Biochemist: The target is the ATPase subunit of an ABC-type multidrug transport system from Nonlabens, possibly just one domain of it.

Its sequence is: MSRLHIHIDRYKVGRFKKMTLINNLDLTLEKGKITGLLGRNGCGKSSLMNVIFGKSKADTVAHFDGKPIQLRDHLKHQLVAYLPQDPFMIGARTVVDAVQMWYPDPKDQDKILYEPLIHKVHHVKVKALSIGERRFLEFLLVINSERPIILLDEPFSMLAPLQIERVKEIIKTVKPRRGILMSDHYYDNVLEMSDSCYVFKESTLVAVENEEDLKNNLYI

The starting design, a 65-residue minibinder, is: MISEEELEEKLEEIVEILLEDNDEESTAAANDKFISLVGEVPPDLKDEIFDRLYKKYKKKLRERR

The predicted pose of the binder on its target:
């Protein structure tokens, strides 16, 4: 049942004096579920996603469908797709060029290129897109992955209202086949869409169900 | 901080993966490495990293024909 279980014993950051950013954290991501991740800026949400994606090294134990995996062994497991907070698709190539390089199969390309909000900009250079258009393109590049686990770091950021609604629709469409971890500063969207929601607080996760729980945990 | 030499080495690694089979598994692996790489570069280089990868890929693709 496409289930990723992760235990992070400890993750430290810093050059000279290391600080524990994540301590004794458990998380399960599974097919058909959206897990929401909230927290103040700079609390460690992107660092958690970097650990899960395997970009950042941490003391972890991870299992996929009960089998042990090494999060940093991307080529072996190919389980996790990641939309980072930082832009990654900037340049002088056209939207069509970028999509064709990212997805060699025309069927996969068509899922992106025929998206109504992308169709208008096929021949536009990616660097000439608005910030919202580029973010939406980056989202499409990641969400159309066939990987069972998808990490979305602020997928609604910089988007216009029409783009936000389209992102929500696409997430709902892929949800039955994917385990999704989603973070955003628009906490209403995260609460609305998530089956389970957590606040990143004091180096670990605290479960929350509603706006009142957010207030009680000093998030809002 | 990534050096220019390290950056070129990592771009070359990504291109070699893309050239092996150009299938979904190889392309997905290359995309993962690219996302990780962009996070390591200084902000002023992030605007050009995709273009550098694209040019290097197209150049090597032509050389293999």
């Amino acid at each position: 049942m496409s289930r990723l279980h992760i235990h992070i014993d400890r993750y430290k950051v810093g050059r000279f004096k290391k600080m524990t950013l994540i301590n004794n954290l458990d998380l399960t991501l599974e097919k058909g579920k959206i897990t929401g991740l909230l927290g103040r800026n700079g609390c460690g949400k992107s660092s958690l996603m970097n650990v899960i994606f395997g970009k950042s090294k941490a003391d972890t134990v991870a299992h996929f469908d009960g089998k042990p995996i090494q999060l940093r062994d991307h080529l072996k497991h190919q389980l996790v797709a990641y939309l980072p907070q930082d832009p990654f698709m900037i340049g002088a190539r056209t939207v069509v060029d970028a999509v064709q390089m990212w997805y060699p199969d025309p069927k996969d390309q068509d899922k992106i290129l025929y998206e109504p909000l992308i169709h208008k900009v096929h021949h536009v250079k990616v660097k000439a897109l608005s910030i919202g258009e580029r973010r939406f393109l980056e989202f499409l590049l990641v969400i159309n992955s066939e990987r069972p686990i998808i990490l979305l770091d602020e997928p609604f950021s910089m988007l216009a209202p029409l783009q936000i609604e389209r992102v929500k629709e696409i997430i709902k469409t892929v949800k039955p086949r994917r385990g999704i971890l989603m973070s955003d500063h628009y906490y209403d969207n995260v609460l609305e869409m998530s089956d389970s929601c957590y606040v990143f607080k004091e180096s670990t996760l605290v479960a929350v169900e509603n706006e009142e729980d957010l207030k009680n945990n000093l998030y809002i | 901080m990534i050096s220019e030499e390290e950056l070129e080495e990592k771009l070359e690694e990504i291109v070699e993966i893309l050239l092996e089979d150009n299938d979904e598994e190889s392309t997905a692996a290359a995309n993962d490495k690219f996302i990780s790489l962009v996070g390591e570069v200084p902000p002023d280089l992030k605007d050009e990293i995709f273009d550098r990868l694209y040019k290097k890929y197209k150049k090597k693709l032509r050389e293999r024909r």

What is the site like?

Structural biologist: The binder's second helix lies against the target's aromatic Phe53, Phe88 and Trp102. Its third helix covers the target loop from Met89 to Arg93 and the nearby helical residue Met101. These structures are computed, so every effect on binding is a prediction rather than a measurement.

Biochemist: What does Asn31Asp do in the first round?

Structural biologist: Predicted affinity falls sharply. Asn31, in the binder's second helix, rests against target Trp102 and hydrogen-bonds to its backbone. With aspartate, the binder has no reliable placement. Aspartate is similar in size but charged, and lacks the amide's hydrogen-bond donor, which may be what this spot needs.

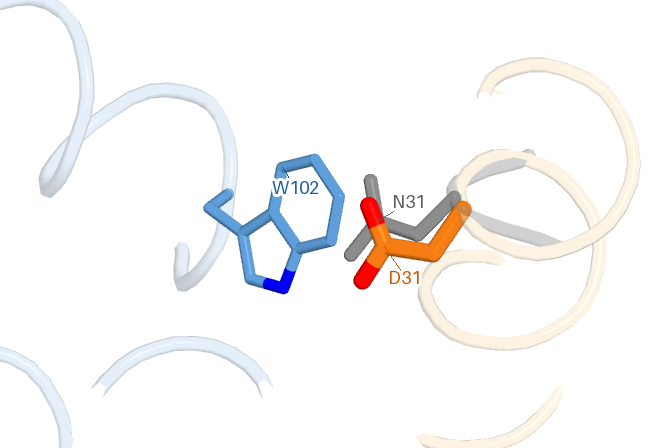
Asn31Asp is laid onto the earlier design's pose, with the old side chain gray, the new one orange and target Trp102 blue. Only one of the repeated predictions is pictured each time, with dashes for its possible hydrogen bonds; the text follows the consensus of the predictions, so the two can differ.

Biochemist: Back on the starting design, how does Glu24Ile fare?

Structural biologist: Predicted binding is much weaker. Binder Glu24, in the second helix, sits near the target's acidic Asp105, Asp108 and Glu146, so removing its charge might seem helpful. Yet the variant cannot be positioned with confidence, and the contacts don't explain the loss.

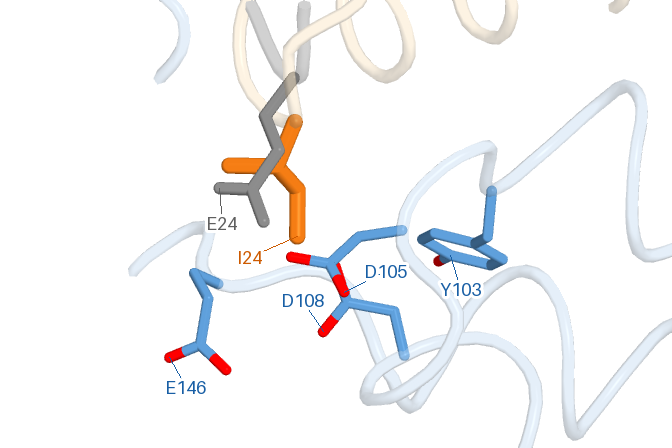
Glu24Ile is shown with target Tyr103, Asp105, Asp108 and Glu146.

Biochemist: And Asp21Gly?

Structural biologist: The modelled interaction gets weaker. Asp21 lies in a binder loop with no consistent target contact, and the variant's placement is uncertain. Glycine may make the loop too flexible, though the contacts themselves offer no explanation.

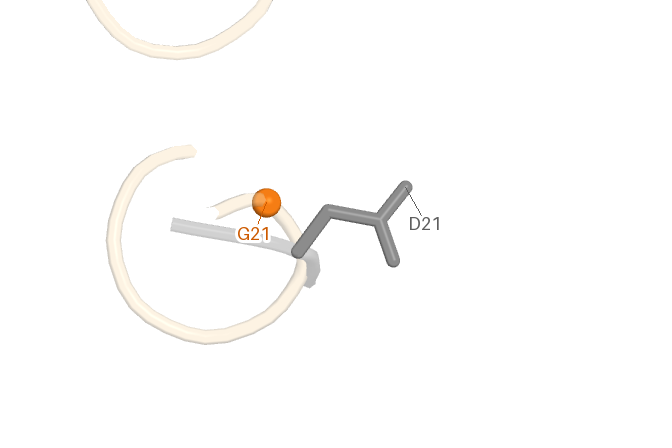
Asp21Gly is shown with no target residue near enough to draw.

Biochemist: What comes of Leu53Met?

Structural biologist: Predicted affinity is lower. Leu53, in the binder's third helix, leans on target Met101, while the variant finds no convincing fit. Both side chains are hydrophobic, but the branched, less flexible leucine may present a better-defined surface.

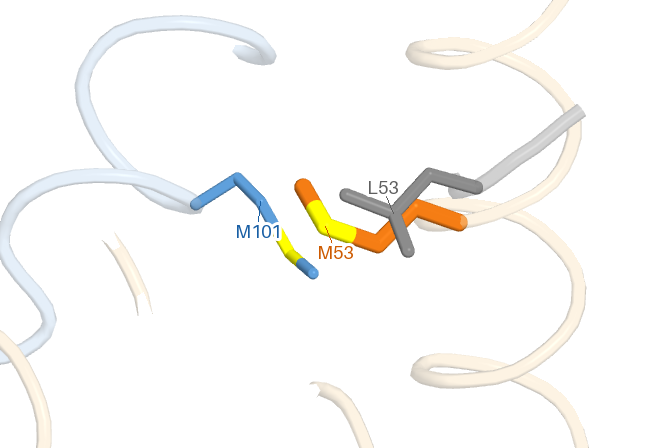
Leu53Met appears beside target Met101.

Biochemist: How about Ser36Asn?

Structural biologist: It is predicted to weaken binding, so the starting design remains the running best. Ser36, in the binder's second helix, only grazes target Phe53, Lys55 and His74. With asparagine, no dependable arrangement emerges. A larger polar group may be costly to bury beside an aromatic ring.

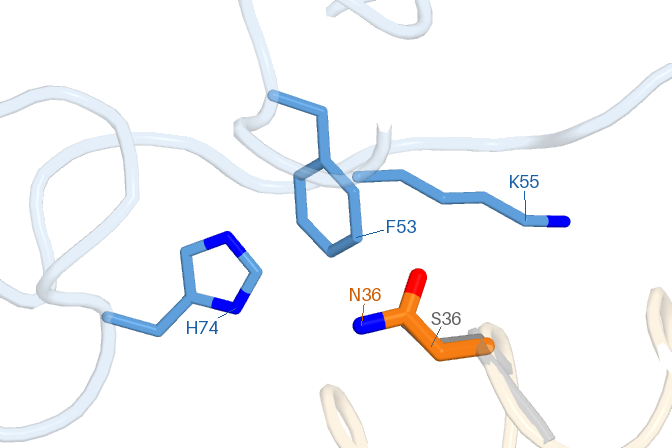
Ser36Asn is shown with target Phe53, Lys55 and His74.

Biochemist: And Ser36Ile?

Structural biologist: Predicted affinity rises sharply, and this becomes the running best. Isoleucine settles against target Phe53, Lys55 and His74, which serine hardly reaches. Its nonpolar bulk probably suits the rings and the hydrocarbon part of the lysine. The gain comes even though binder Lys46 loses its salt bridge to target Asp86.

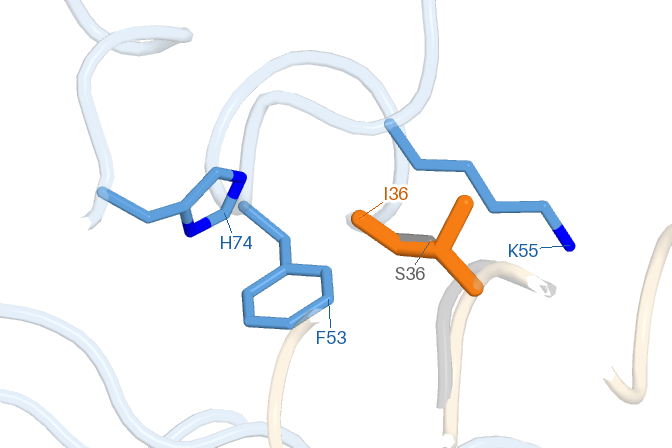
Ser36Ile is shown with target Phe53, Lys55 and His74.

Biochemist: From that design, what does Ile36Lys do?

Structural biologist: The modelled interaction gets far weaker, so Ile36 stays. In place of isoleucine's packing against target Phe53, Lys55 and His74, there is no trustworthy pose. A positive charge near the target's Lys55 may be repelled. Together with asparagine, this suggests that added size helps here only when it is nonpolar.

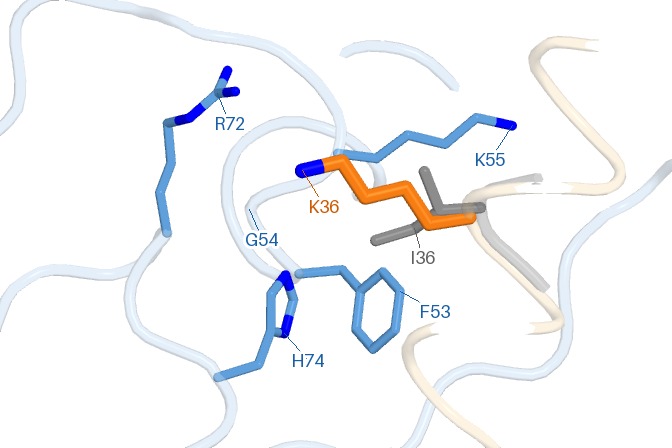
Ile36Lys appears among target Phe53, Gly54, Lys55, Arg72 and His74.

Biochemist: What happens with Leu18Tyr + Lys55Asp in the binder?

Structural biologist: Predicted binding is stronger, and both substitutions join Ile36 in the running best. In the binder's first helix, Leu18 only brushes target Met101, whereas the larger tyrosine lies against it. In the third helix, binder Lys55 scarcely meets target Arg93, whereas aspartate forms a salt bridge with it. Aromatic rings pair well with methionine, and an acid complements arginine, so either or both could be responsible. Binder Glu24 is also no longer close to target Glu146.

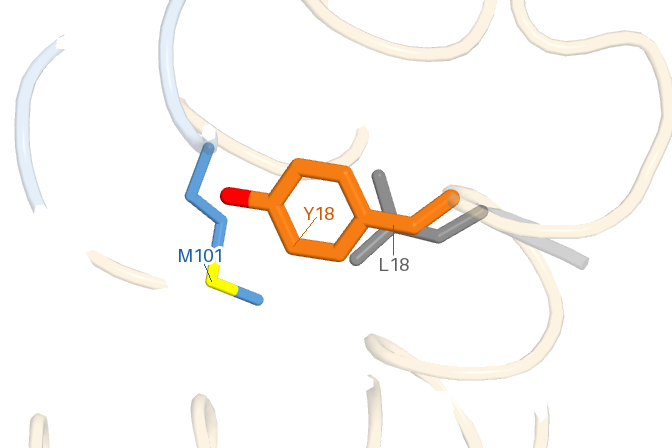
Leu18Tyr appears beside target Met101.

Biochemist: How does Ala29Glu + Phe34Tyr compare with that?

Structural biologist: Predicted affinity is about the same, and the pair is not kept. Both sit in the binder's second helix. Ala29 rests on target Leu75, while glutamate gives that up and merely skims target Gln78 and Arg147. Tyr34 preserves phenylalanine's contacts with target Phe88 and Trp102 and adds a hydrogen bond to the Phe88 backbone. A gain and a loss may cancel, or neither may matter much.

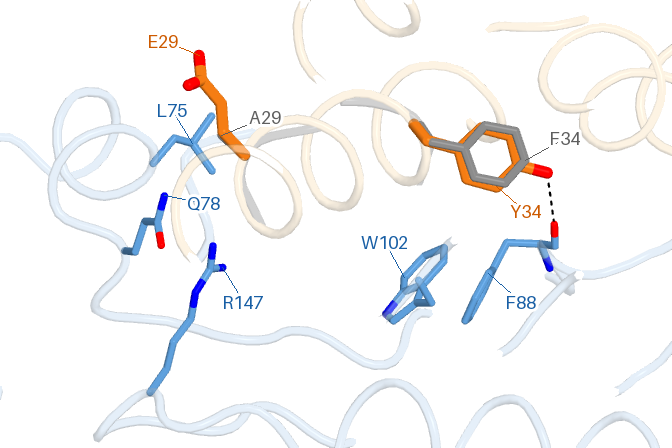
Ala29Glu + Phe34Tyr is shown with target Leu75, Gln78, Phe88, Trp102 and Arg147.

Biochemist: What about Tyr18Lys?

Structural biologist: Predicted affinity is far lower, so Tyr18 stays. Lysine still lies against target Met101 and even hydrogen-bonds to its backbone, so the local contacts don't explain the drop. Elsewhere, binder Phe50 trades target Met89 and Ala98 for Ile90, binder Lys33 replaces Ala29 against target Leu75, and binder Lys46 bonds to the backbone of target Pro87. Perhaps a charge beside Met101 unsettles packing that leucine and tyrosine both allow.

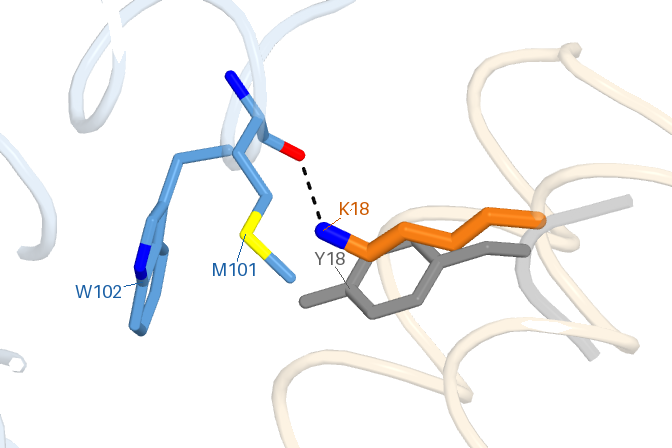
Tyr18Lys is shown with target Met101 and Trp102.

Biochemist: What does the round with Glu25Thr + Phe50Lys give?

Structural biologist: Predicted binding is weaker, and neither is retained. Glu25, in the binder's second helix, meets target Gln78 through packing and a backbone hydrogen bond, while threonine hardly reaches it. Phe50, in the third helix, nestles among target Met89, Arg93, Ala98 and Met101. Lysine instead contacts target Phe88 and Ile90 and bonds to the Pro87 backbone, near the like-charged Arg134. Binder Phe34 loses target Phe88 and Trp102, and binder Val38 also loses Phe88. Gains elsewhere, including the restored salt bridge to target Asp86, apparently don't compensate, though neither substitution can be blamed alone.

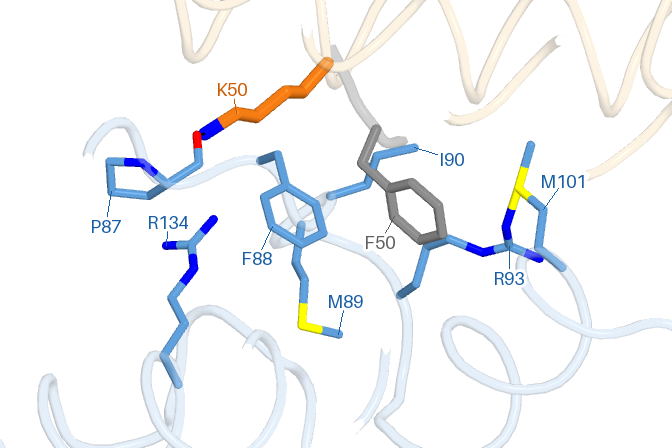
Phe50Lys appears among target Pro87, Phe88, Met89, Ile90, Arg93, Met101 and Arg134.

Biochemist: And Ile35Phe + Phe50Leu?

Structural biologist: That pair is predicted to weaken binding greatly and is dropped. Ile35, in the binder's second helix, fits against target Pro84, Phe88 and Trp102, while Phe50 occupies the patch around target Met89 and Ala98. The variant has no reliable placement. A ring might crowd the first site, or leucine might underfill the second, but the effects cannot be separated.

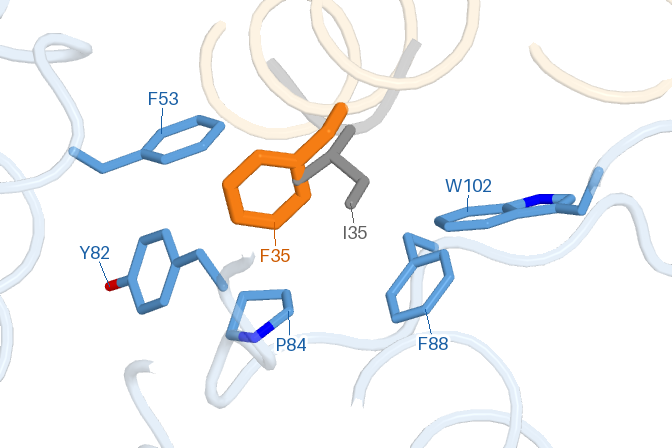
Ile35Phe is shown with target Phe53, Tyr82, Pro84, Phe88 and Trp102.

Biochemist: How does Glu25Asp + Phe50Leu do?

Structural biologist: Predicted affinity falls steeply, leaving the running best unchanged. Binder Asp25 keeps the backbone hydrogen bond to target Gln78 but loses the packing. Binder Leu50 touches target Phe88, Met89 and Ile90, without phenylalanine's reach to Arg93, Ala98 and Met101. Hydrogen bonds also vanish between binder Asp51 and the target's Arg93 backbone, and between binder Tyr54 and target Asp97. The ring may help seat the third helix, although Phe50 is never changed alone.

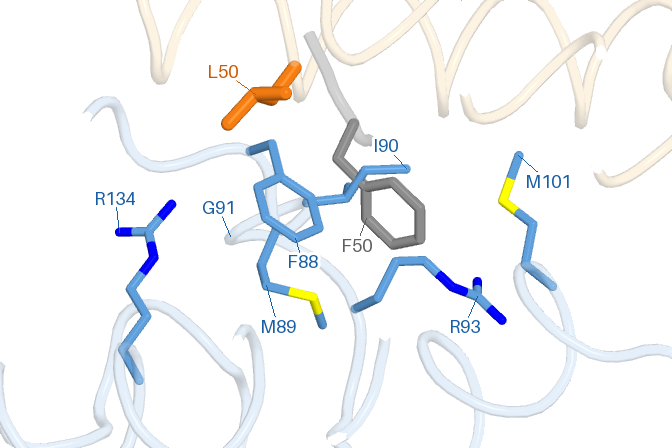
Phe50Leu appears among target Phe88, Met89, Ile90, Gly91, Arg93, Met101 and Arg134.

Biochemist: What is the effect of Phe34Trp + Asp47Leu?

Structural biologist: The modelled interaction gets much weaker, so neither carries forward. Binder Trp34 hydrogen-bonds to the backbone of target Phe88, but exchanges packing against Phe88 and Trp102 for Ile90. In the binder's third helix, Asp47 rests on target Ile90, whereas leucine makes no lasting contact. Binder Tyr54 again loses its bond to target Asp97. Tryptophan may be too bulky for a space that accepts phenylalanine or tyrosine, but losing Asp47 could matter as much.

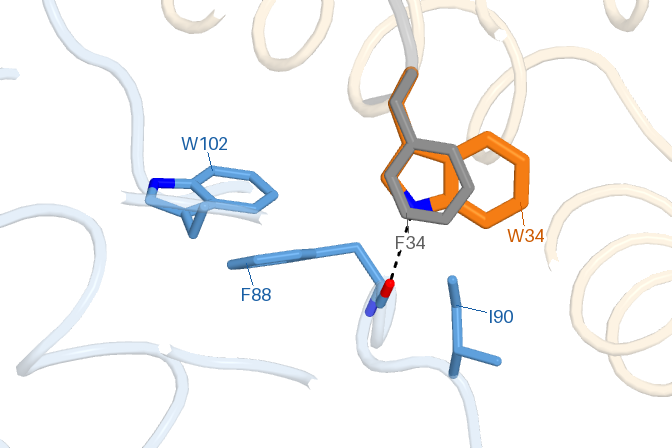
Phe34Trp is shown with target Phe88, Ile90 and Trp102.

Biochemist: And Asn22Tyr + Asn31Tyr?

Structural biologist: Predicted binding is far weaker, and the running best stands. In the binder's loop, Tyr22 keeps asparagine's contact with target Pro104 and adds a hydrogen bond to the backbone of target Gln100. Binder Tyr31 lies against target Phe88 and Trp102 but lacks asparagine's bond to the Trp102 backbone, and binder Ile35 loses touch with that tryptophan. As with Asn31Asp, this suggests a need for a compact hydrogen-bond donor, though Tyr22 may contribute to the loss.

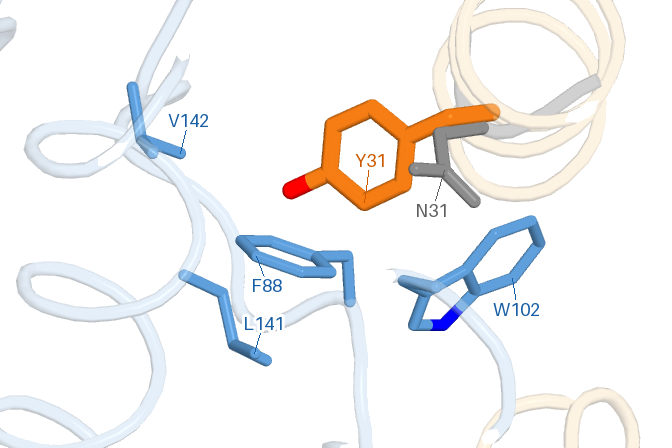
Asn31Tyr appears with target Phe88, Trp102, Leu141 and Val142.

Biochemist: Which design is best overall?

Structural biologist: The one carrying Leu18Tyr + Ser36Ile + Lys55Asp. Its predicted affinity is far higher than the starting design's, and its interface is modelled with confidence.

Its sequence is: MISEEELEEKLEEIVEIYLEDNDEESTAAANDKFIILVGEVPPDLKDEIFDRLYDKYKKKLRERR

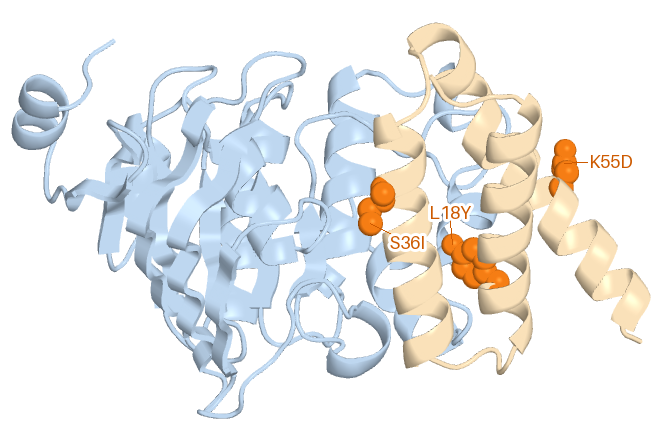
The whole final complex is shown with the target pale blue, the binder pale orange and the side chains from Leu18Tyr + Ser36Ile + Lys55Asp as orange spheres.

Biochemist: So what does this target want from a binder?

Structural biologist: The predictions favor well-fitted nonpolar side chains on the binder's second helix. The clearest case is isoleucine at 36, against target Phe53 and Lys55. Binder Phe34, Ile35 and Val38 cover the target's Phe88 and Trp102 patch, and tyrosine seems tolerable at 34. Position 31 favors asparagine, bonded to the target's Trp102 backbone. Binder Asp32 pairs with target Arg147, though it is never varied.

Around target Met101, the predictions favor leucine at binder position 53 and probably aromatic rings at 18 and 50, alongside the untested Tyr54 and Tyr57. Binder Asp51 bonds to the backbone of target Ala92 and Arg93, and an acid at 55 complements that arginine, although its benefit is seen only together with Tyr18.

They argue against lysine at binder positions 18 and 36, asparagine at 36 and aspartate at 31, and, from paired substitutions only, against replacing Phe50 or putting bulkier rings at 31 and 35 or tryptophan at 34. They also favor keeping Asp21 and Glu24, for reasons the contacts don't reveal. Avoid trading established packing for a new hydrogen bond, since no variant that does so has higher predicted affinity.